Antibody recognition of a bacterial bleomycin resistance protein

The surface that this antibody Fv covers on the bacterial bleomycin resistance protein consists mainly of two loops and the strands beside them. It mixes aromatic rings and prolines with histidines and charged side chains. Everything said here about binding, structures and outcomes alike, comes from computational prediction rather than measurement.

Target sequence: MSLPKQRVIPALRITDDAVSKAYYVEKLGFSVEWEHRFEPHFPVFMSIHRDGMQIYLTQHKGDCEPGGLVHFVVEDVAALYEELQERGAFVCEAPNDELGFLCMTVQDPDGNKLRFMEPSPNHLSGN

Starting design: VH: QVQLVQSGAEVKKPGSSVKVSCKASGGNFNDYVYHWVRQAPGQGLEYLGYIDPGDDMENYNEKFKGRVTITADKSTSTAYMELSSLRSEDTAVYYCARSTIKPSQGPEFYWGQGTMVTVSS VL: DVVMTQSPLSLPVTLGQPASISCRSSQSLVDSKGNTHLYWFQQRPGQSPRRLIYKASNRFSGVPDRFSGSGSGTDFTLKISRVEAEDVGVYYCMQSMHKPMTFGQGTKLEIK

Folding the sequences together gives this model.
């Protein structure tokens, strides 16, 4: 087994675990890897992932506030945009060229933003 | 090293109220749930409720709802339990305890030394 | 409220002998992930309760190996493999699956 590479797993604040879980799974295509409550009625902490992208969702107010922002570098923003539109995600900023990246922004029920971006060689060349 | 230090014994008259403090040390105060439990003389343990100060969340045993108030002061790392409209049946040792709430903390459950509250006319 | 019933309520034991304490809940304590939300606490004479077991079968740090918990659903057991003098006291189970959290009546362990 190789040594694990260092990485960052960002966390986003959620309030309603059922609403947020349904949104991330159904509207954004994530899968729940695990979820944890120390007791059944305590706040949940969960890991979600999709296509090598991993984030935590936390109901714990002491972890962070709602309205966070995470960036994901993806292979094909346009294809993801069409998929997310079909799923009914709230795309609050459609794909646009920003600083040499094609970027789109999706918003979750708590106002957290997920920004998906790829380098834009075709956009730059297509002037 | 975890410590929960409670306020001293109290003697109260029926109809009054009592407020017991529980000062916590060890770890971040906001990363735990603080429980309140009482034990009447010669009797078993009875759960009153909890507060999660990091999550601004509290819950009460319905038997005591309306008479019990559980609060926390994050700046002093202190949890409080106040019981109003005291009756002789409320004579008991009142305990605070704390437990972990996150996957990274490992399991904890620690108890304070207890506070004797005596209600007599 | 979920009723927690312990038996026996009084348990005299000879030093070095095993002891077994039963706890039964009126509702299942198992969550959707298969975790069982049951604690065991020990209260020595004149002292505050002390943690022993969480999630039915896991010892807290510092708890001697002679203590073990087992059980499923609604039926739980705390075992002490060889009773020592310091084990004298009252043992409580507590469920944390359902609000409010509730305790059993306690089992008083004494040395014969």
């Amino acid at each position: 087994m190789s040594l694990p590479k260092q990485r960052v797993i960002p966390a986003l604040r959620i309030t309603d675990d059922a609403v947020s879980k349904a949104y991330y799974v159904e509207k954004l295509g994530f899968s729940v890897e695990w979820e944890h409550r120390f007791e059944p009625h305590f706040p949940v902490f969960m890991s979600i992932h999709r296509d090598g992208m991993q984030i935590y969702l936390t109901q714990h107010k002491g972890d962070c506030e709602p309205g966070g922002l995470v960036h994901f570098v993806v292979e094909d923003v346009a294809a993801l945009y069409e998929e997310l539109q079909e799923r009914g995600a709230f795309v609050c900023e459609a794909p646009n060229d920003e600083l040499g990246f094609l970027c789109m922004t999706v918003q979750d029920p708590d106002g957290n933003k997920l920004r998906f971006m790829e380098p834009s060689p075709n956009h730059l060349s297509g002037n | 090293q975890v410590q929960l230090v409670q306020s001293g014994a109290e003697v109260k008259k029926p109809g009054s109220s009592v407020k017991v403090s529980c000062k916590a040390s060890g770890g971040n105060f906001n990363d735990y749930v603080y429980h309140w439990v009482r034990q009447a003389p010669g009797q078993g343990l009875e759960y009153l409720g909890y507060i999660d100060p990091g999550d601004d969340m509290e819950n009460y045993n319905e038997k005591f709802k309306g008479r019990v108030t559980i609060t926390a002061d994050k700046s002093t790392s202190t949890a409080y339990m106040e019981l109003s409209s005291l009756r002789s049946e409320d004579t008991a040792v009142y305990y605070c305890a704390r437990s972990t709430i996150k996957p990274s903390q490992g399991p904890e459950f620690y108890w304070g030394q207890g506070t004797m509250v005596t209600v007599s006319s | 409220d979920v009723v927690m019933t312990q038996s026996p309520l009084s348990l005299p034991v000879t030093l070095g002998q095993p002891a077994s304490i039963s706890c039964r809940s009126s509702q299942s304590l198992v969550d959707s992930k298969g975790n069982t939300h049951l604690y065991w606490f020990q209260q020595r004479p004149g002292q505050s309760p002390r943690r022993l077991i969480y999630k039915a079968s896991n010892r807290f740090s510092g708890v001697p190996d002679r203590f073990s918990g087992s059980g499923s659903g609604t039926d739980f057991t705390l075992k002490i493999s060889r009773v020592e003098a310091e084990d004298v006291g009252v043992y409580y189970c507590m469920q944390s699956m359902h609000k409010p959290m509730t305790f059993g009546q306690g089992t008083k362990l004494e040395i014969k």

Numbering is sequential along each chain and follows no antibody scheme. Antibody residues are marked heavy or light, and all others belong to the target. At the start, the light chain meets E39, P40 and H41 on the first loop, while the heavy chain covers F42 and P43 and reaches the second loop, from H60 to D63. Each variant is made from the running best and compared with it.

The first variant carries heavy D52->T, at a CDR-H2 aspartate that only grazes P43. It ranks about the same as the starting design, which stays the running best. The threonine makes no lasting contact with the target, so removing the charge alone appears to offer little.

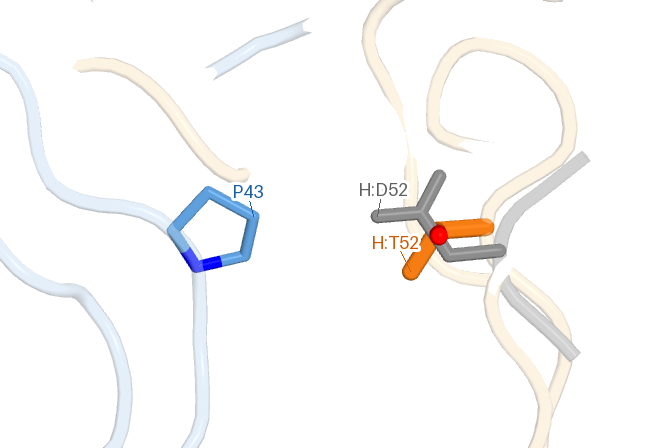
Heavy D52->T beside target P43, with the old side chain in gray, the new one in orange and target residues in blue. These views use one predicted model apiece and draw its polar contacts as dashes; the text follows the consensus of the predictions, so the two can differ.

Heavy D52->L replaces the same aspartate at the fringe of P43. This variant ranks better and becomes the running best. The leucine rests against both F42 and P43, although heavy Y50 loses contact with H41. A nonpolar side chain longer than threonine probably helps because it can reach and cover these hydrophobic rings.

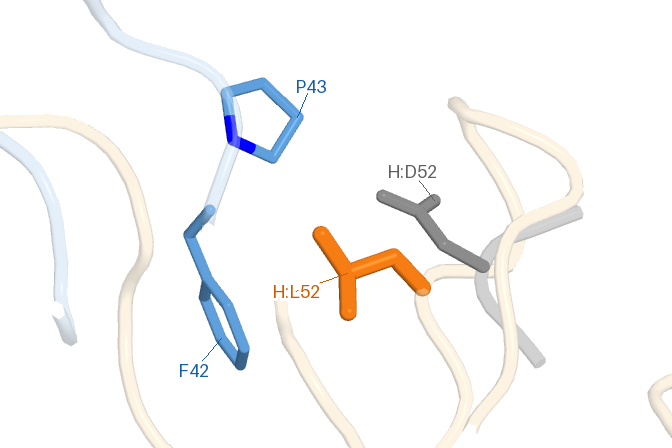
Heavy D52->L with target F42 and P43.

Heavy D55->N alters a CDR-H2 aspartate that lies against H60 and hydrogen bonds to it and to the backbone of K61. The mutation is predicted to impair binding severely and is dropped. No reliable pose emerges, so new contacts cannot be described. Since asparagine is nearly the same size as aspartate, the result suggests a need for the charge or the hydrogen bond accepting ability of the carboxylate.

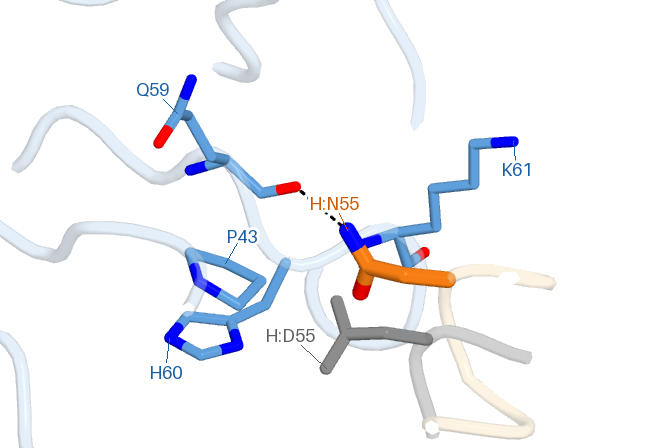
Heavy D55->N with target P43, Q59, H60 and K61.

In CDR-L3, light K99->L changes a lysine that leans on H41. Binding is predicted to improve, and the leucine is carried forward. It touches the same histidine, while heavy M57 slips off F42. No added contact explains the gain, but a compact aliphatic group may cover the ring without the cost of partly burying a charge.

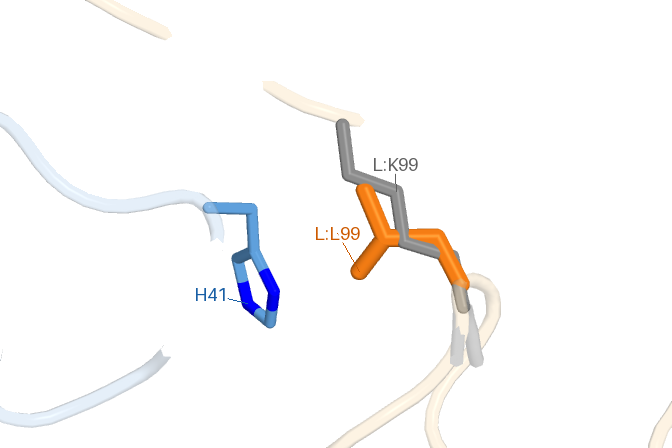
Light K99->L next to target H41.

Heavy D55->R returns to the aspartate that bonds to H60 and the K61 backbone and, in the running best, also touches P43. The variant ranks far worse and is set aside. Its placement on the target is too uncertain to interpret, though a long, positive side chain is plausibly a poor substitute for a short acid so near K61.

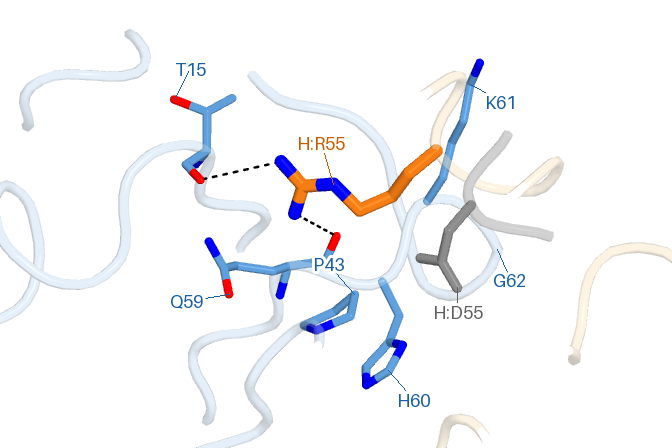
Heavy D55->R with target T15, P43 and Q59 through G62.

Heavy G54->E adds a side chain to a CDR-H2 glycine whose backbone hydrogen bonds to that of G62. It ranks worse, so the glycine stays. The glutamate lies against G62, but the backbone bond is gone. Glycine probably permits a close approach or a loop conformation that glutamate cannot match.

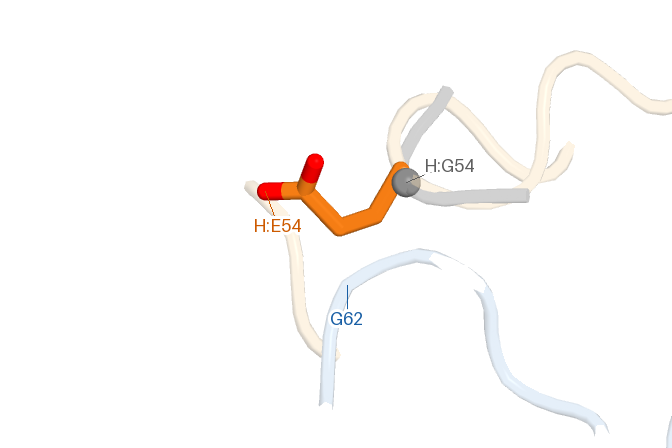
Heavy G54->E beside target G62.

In CDR-H3, heavy T100->L replaces a threonine in marginal contact with F38 and F42. The ranking hardly moves, and the mutation is not kept. The leucine itself only brushes F38. Elsewhere, heavy V33 and heavy S99 gain contact with F38 and heavy M57 with F42, while light H37 stops resting on E39, a rearrangement with no apparent net benefit.

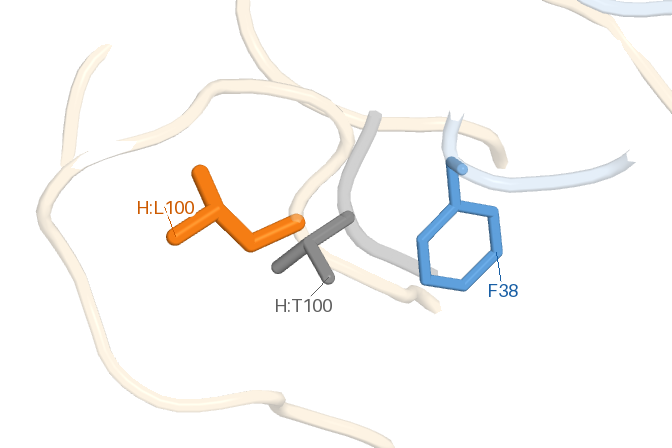
Heavy T100->L near target F38.

Heavy S104->F changes a CDR-H3 serine that has no persistent contact with the target. The variant ranks better and takes over as the running best. The phenylalanine settles against W34 and Y56 on the strands, while heavy T100 gains packing with F38 and heavy K102 with D63. The likely benefit is the burial of aromatic surface that serine leaves uncovered, perhaps with better seating of the whole loop.

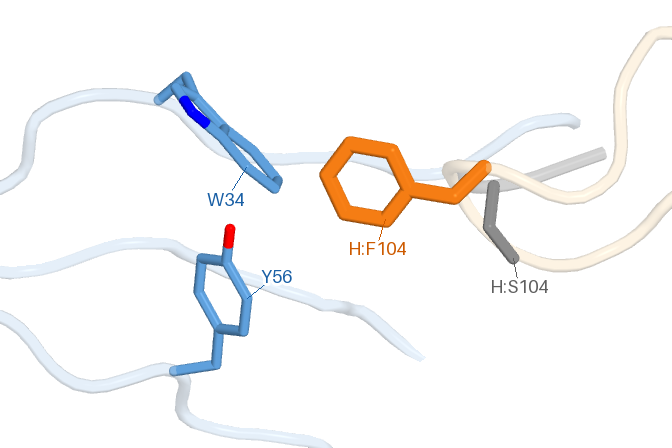
Heavy S104->F with target W34 and Y56.

With heavy D55->V, a branched nonpolar residue replaces the aspartate that touches P43 and bonds to H60 and the K61 backbone. Predicted binding is greatly impaired, and the running best stands. Valine retains only the P43 contact. The bond from heavy G54 to G62 also disappears, heavy M57 leaves P43, and heavy K74 comes near the like charge of K61. This suggests that the aspartate helps position the surrounding loop.

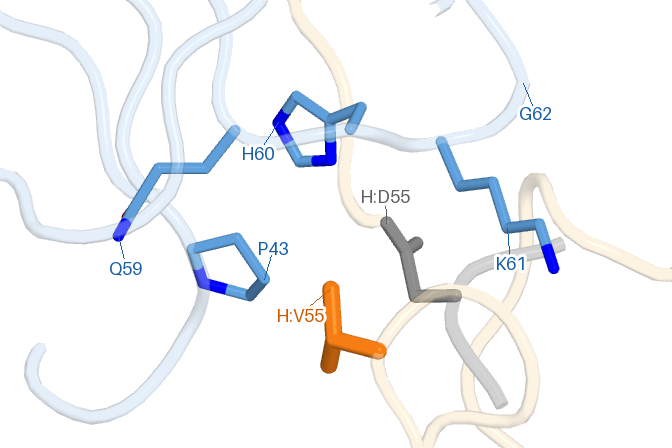
Heavy D55->V with target P43 and Q59 through G62.

Heavy P107->V replaces a CDR-H3 proline that skims F38. This variant ranks level with the running best and is not adopted. Valine makes fuller contact with F38, as does light K55. The extra packing may be worth little, or may be offset by the loss of proline's rigidity.

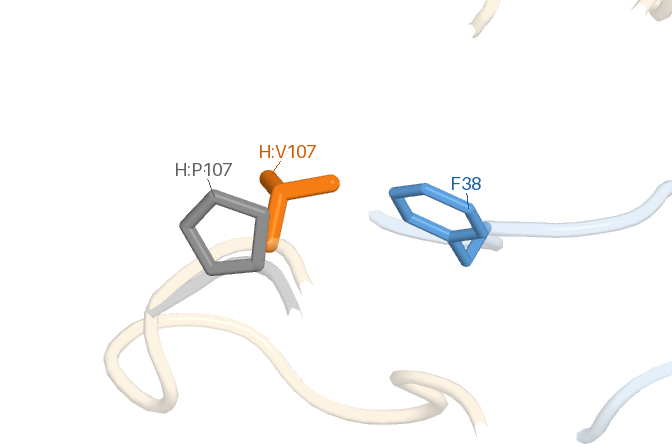
Heavy P107->V beside target F38.

In CDR-H1, heavy V33->A shortens a side chain that sits against F42. Predicted binding is essentially unchanged, and valine is retained. Alanine still reaches F42, and light K55 gains contact with F38. A small side chain seems sufficient here, possibly because other heavy chain residues also surround F42.

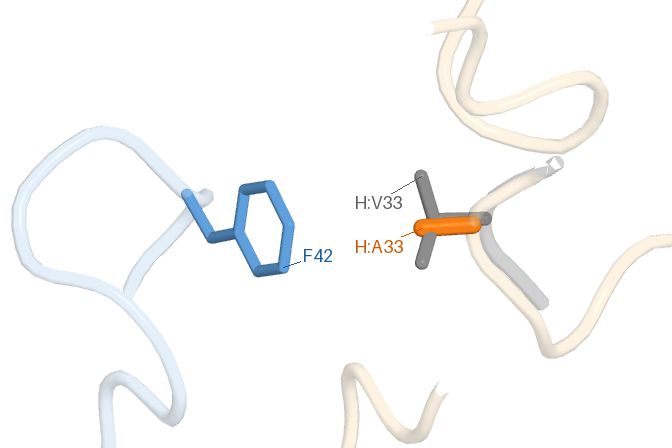
Heavy V33->A next to target F42.

Light K55->F puts a ring in place of a CDR-L2 lysine that scarcely reaches F38. The two designs rank about equally, so the lysine remains. The phenylalanine lies against F38, but heavy K102 loses its packing with D63. Either these changes cancel or neither matters much.

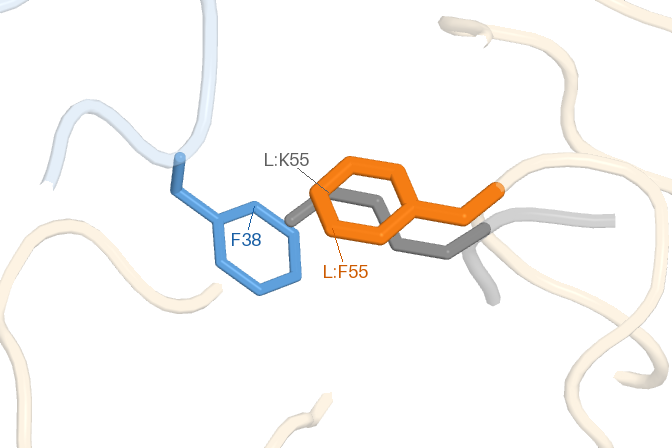
Light K55->F with target F38.

Light L99->Y exchanges the leucine on H41 for an aromatic residue. The mutation is predicted to impair binding, and leucine keeps its place. Tyrosine still touches H41, and light K33 and light S96 gain packing with E35 and E39 respectively, but heavy T100 loses F38. The bulkier side chain may shift the fit, although the contacts give no clear explanation.

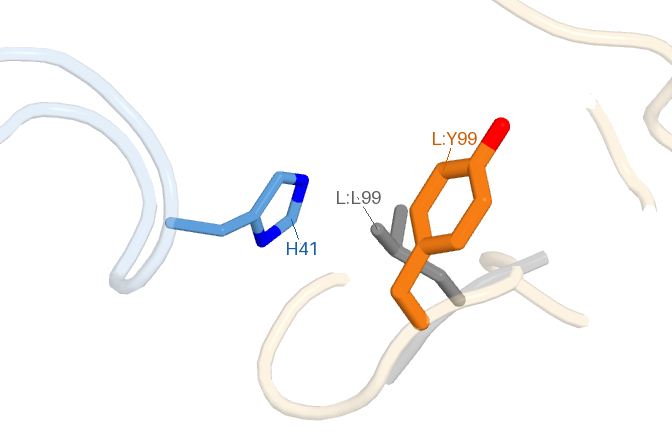
Light L99->Y beside target H41.

Heavy K102->H changes a CDR-H3 lysine that lies along H60 and D63 and forms a salt bridge with the latter. It makes no appreciable difference to the ranking and is not carried forward. Histidine keeps the H60 contact and gives up D63. The salt bridge therefore seems to contribute little, as is common where water competes for the charges.

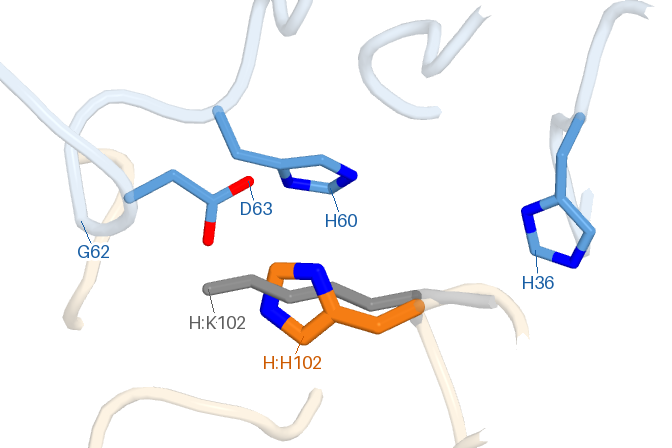
Heavy K102->H with target H36, H60, G62 and D63.

Heavy V33->F enlarges the valine that rests on F42. The result ranks worse and is discarded. Phenylalanine reaches E39 as well as F42, while heavy T100 loses contact with F38. Given that alanine is tolerated, the likely problem is a large ring crowding a space suited to small residues.

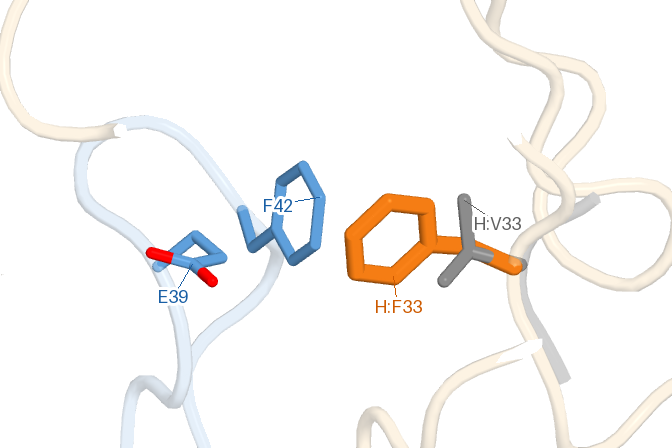
Heavy V33->F with target E39 and F42.

Light S96->R replaces a CDR-L3 serine that hydrogen bonds to E39. Binding is predicted to be impaired, so the serine stays. Arginine lies against E39 and forms a salt bridge with it, while heavy K102 loses packing with D63. Light H37 and light Y39 already engage this glutamate, and fitting a large charged group among them may cost more than the ion pair returns.

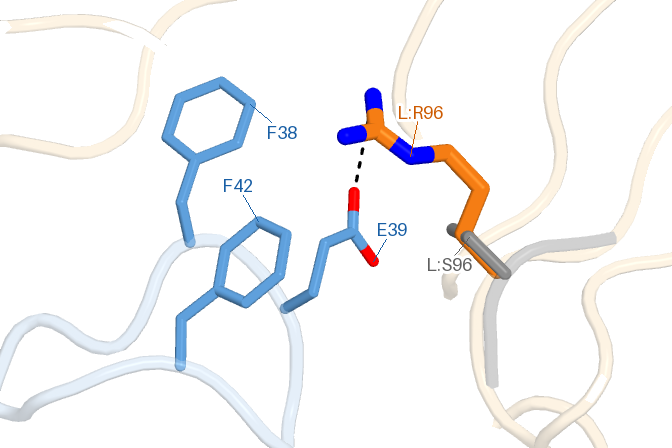
Light S96->R with target F38, E39 and F42.

Heavy D55->Y substitutes tyrosine for the aspartate that contacts P43 and bonds to H60 and the K61 backbone. The variant ranks far worse, leaving the running best unchanged. Tyrosine touches all of these residues and even hydrogen bonds to the same partners, but heavy G54 loses its bond to G62 and heavy M57 leaves P43. Taken with asparagine, arginine and valine, this implies that hydrogen bonding alone is insufficient and that the site prefers a short, negatively charged side chain.

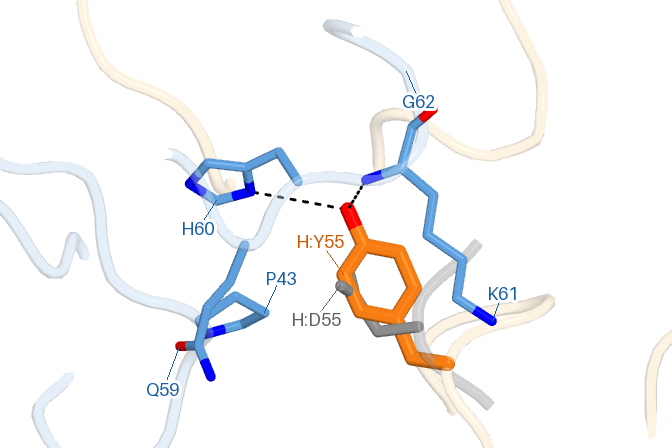
Heavy D55->Y, with the old binder laid onto the new pose, beside target P43 and Q59 through G62.

The best design overall combines heavy D52->L, light K99->L and heavy S104->F. It ranks far better than the starting design, and its interface is predicted with confidence.

Final design: VH: QVQLVQSGAEVKKPGSSVKVSCKASGGNFNDYVYHWVRQAPGQGLEYLGYILPGDDMENYNEKFKGRVTITADKSTSTAYMELSSLRSEDTAVYYCARSTIKPFQGPEFYWGQGTMVTVSS VL: DVVMTQSPLSLPVTLGQPASISCRSSQSLVDSKGNTHLYWFQQRPGQSPRRLIYKASNRFSGVPDRFSGSGSGTDFTLKISRVEAEDVGVYYCMQSMHLPMTFGQGTKLEIK

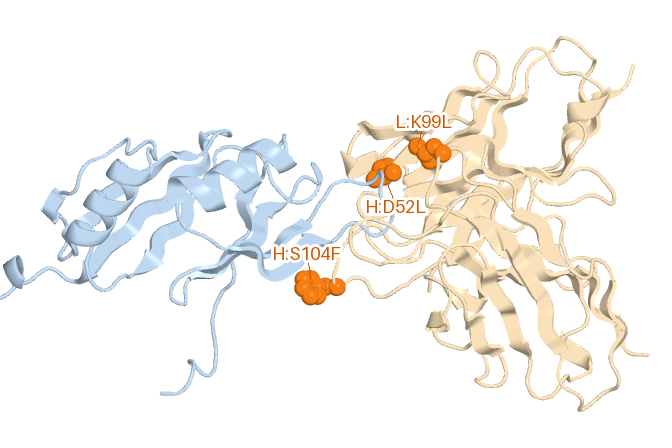
The whole final complex, with the target in pale blue, the antibody in pale orange and the side chains that differ from the start as orange spheres.

Against this target, the predictions favor a close polar fit to the loops, flanked by hydrophobic cover for the exposed rings. The most sensitive position tested is heavy 55, where aspartate engages H60 and the K61 backbone and every replacement tried ranks far worse. Beside it, glycine at heavy 54 allows a backbone bond to G62. At E39, the favored arrangement is a small hydrogen bonding serine at light 96, alongside light H37 and light Y39, whose own replacement is untested.

For the rings, the predictions favor leucine at heavy 52 over F42 and P43, leucine at light 99 against H41, phenylalanine at heavy 104 on W34 and Y56, and valine or alanine at heavy 33 next to F42. They are largely indifferent to extra packing around F38 and to the salt bridge with D63. The changes to avoid are loss of the heavy 55 aspartate, glutamate at heavy 54, large rings at heavy 33 or light 99, and arginine at light 96, even where the modelled structure shows new contacts.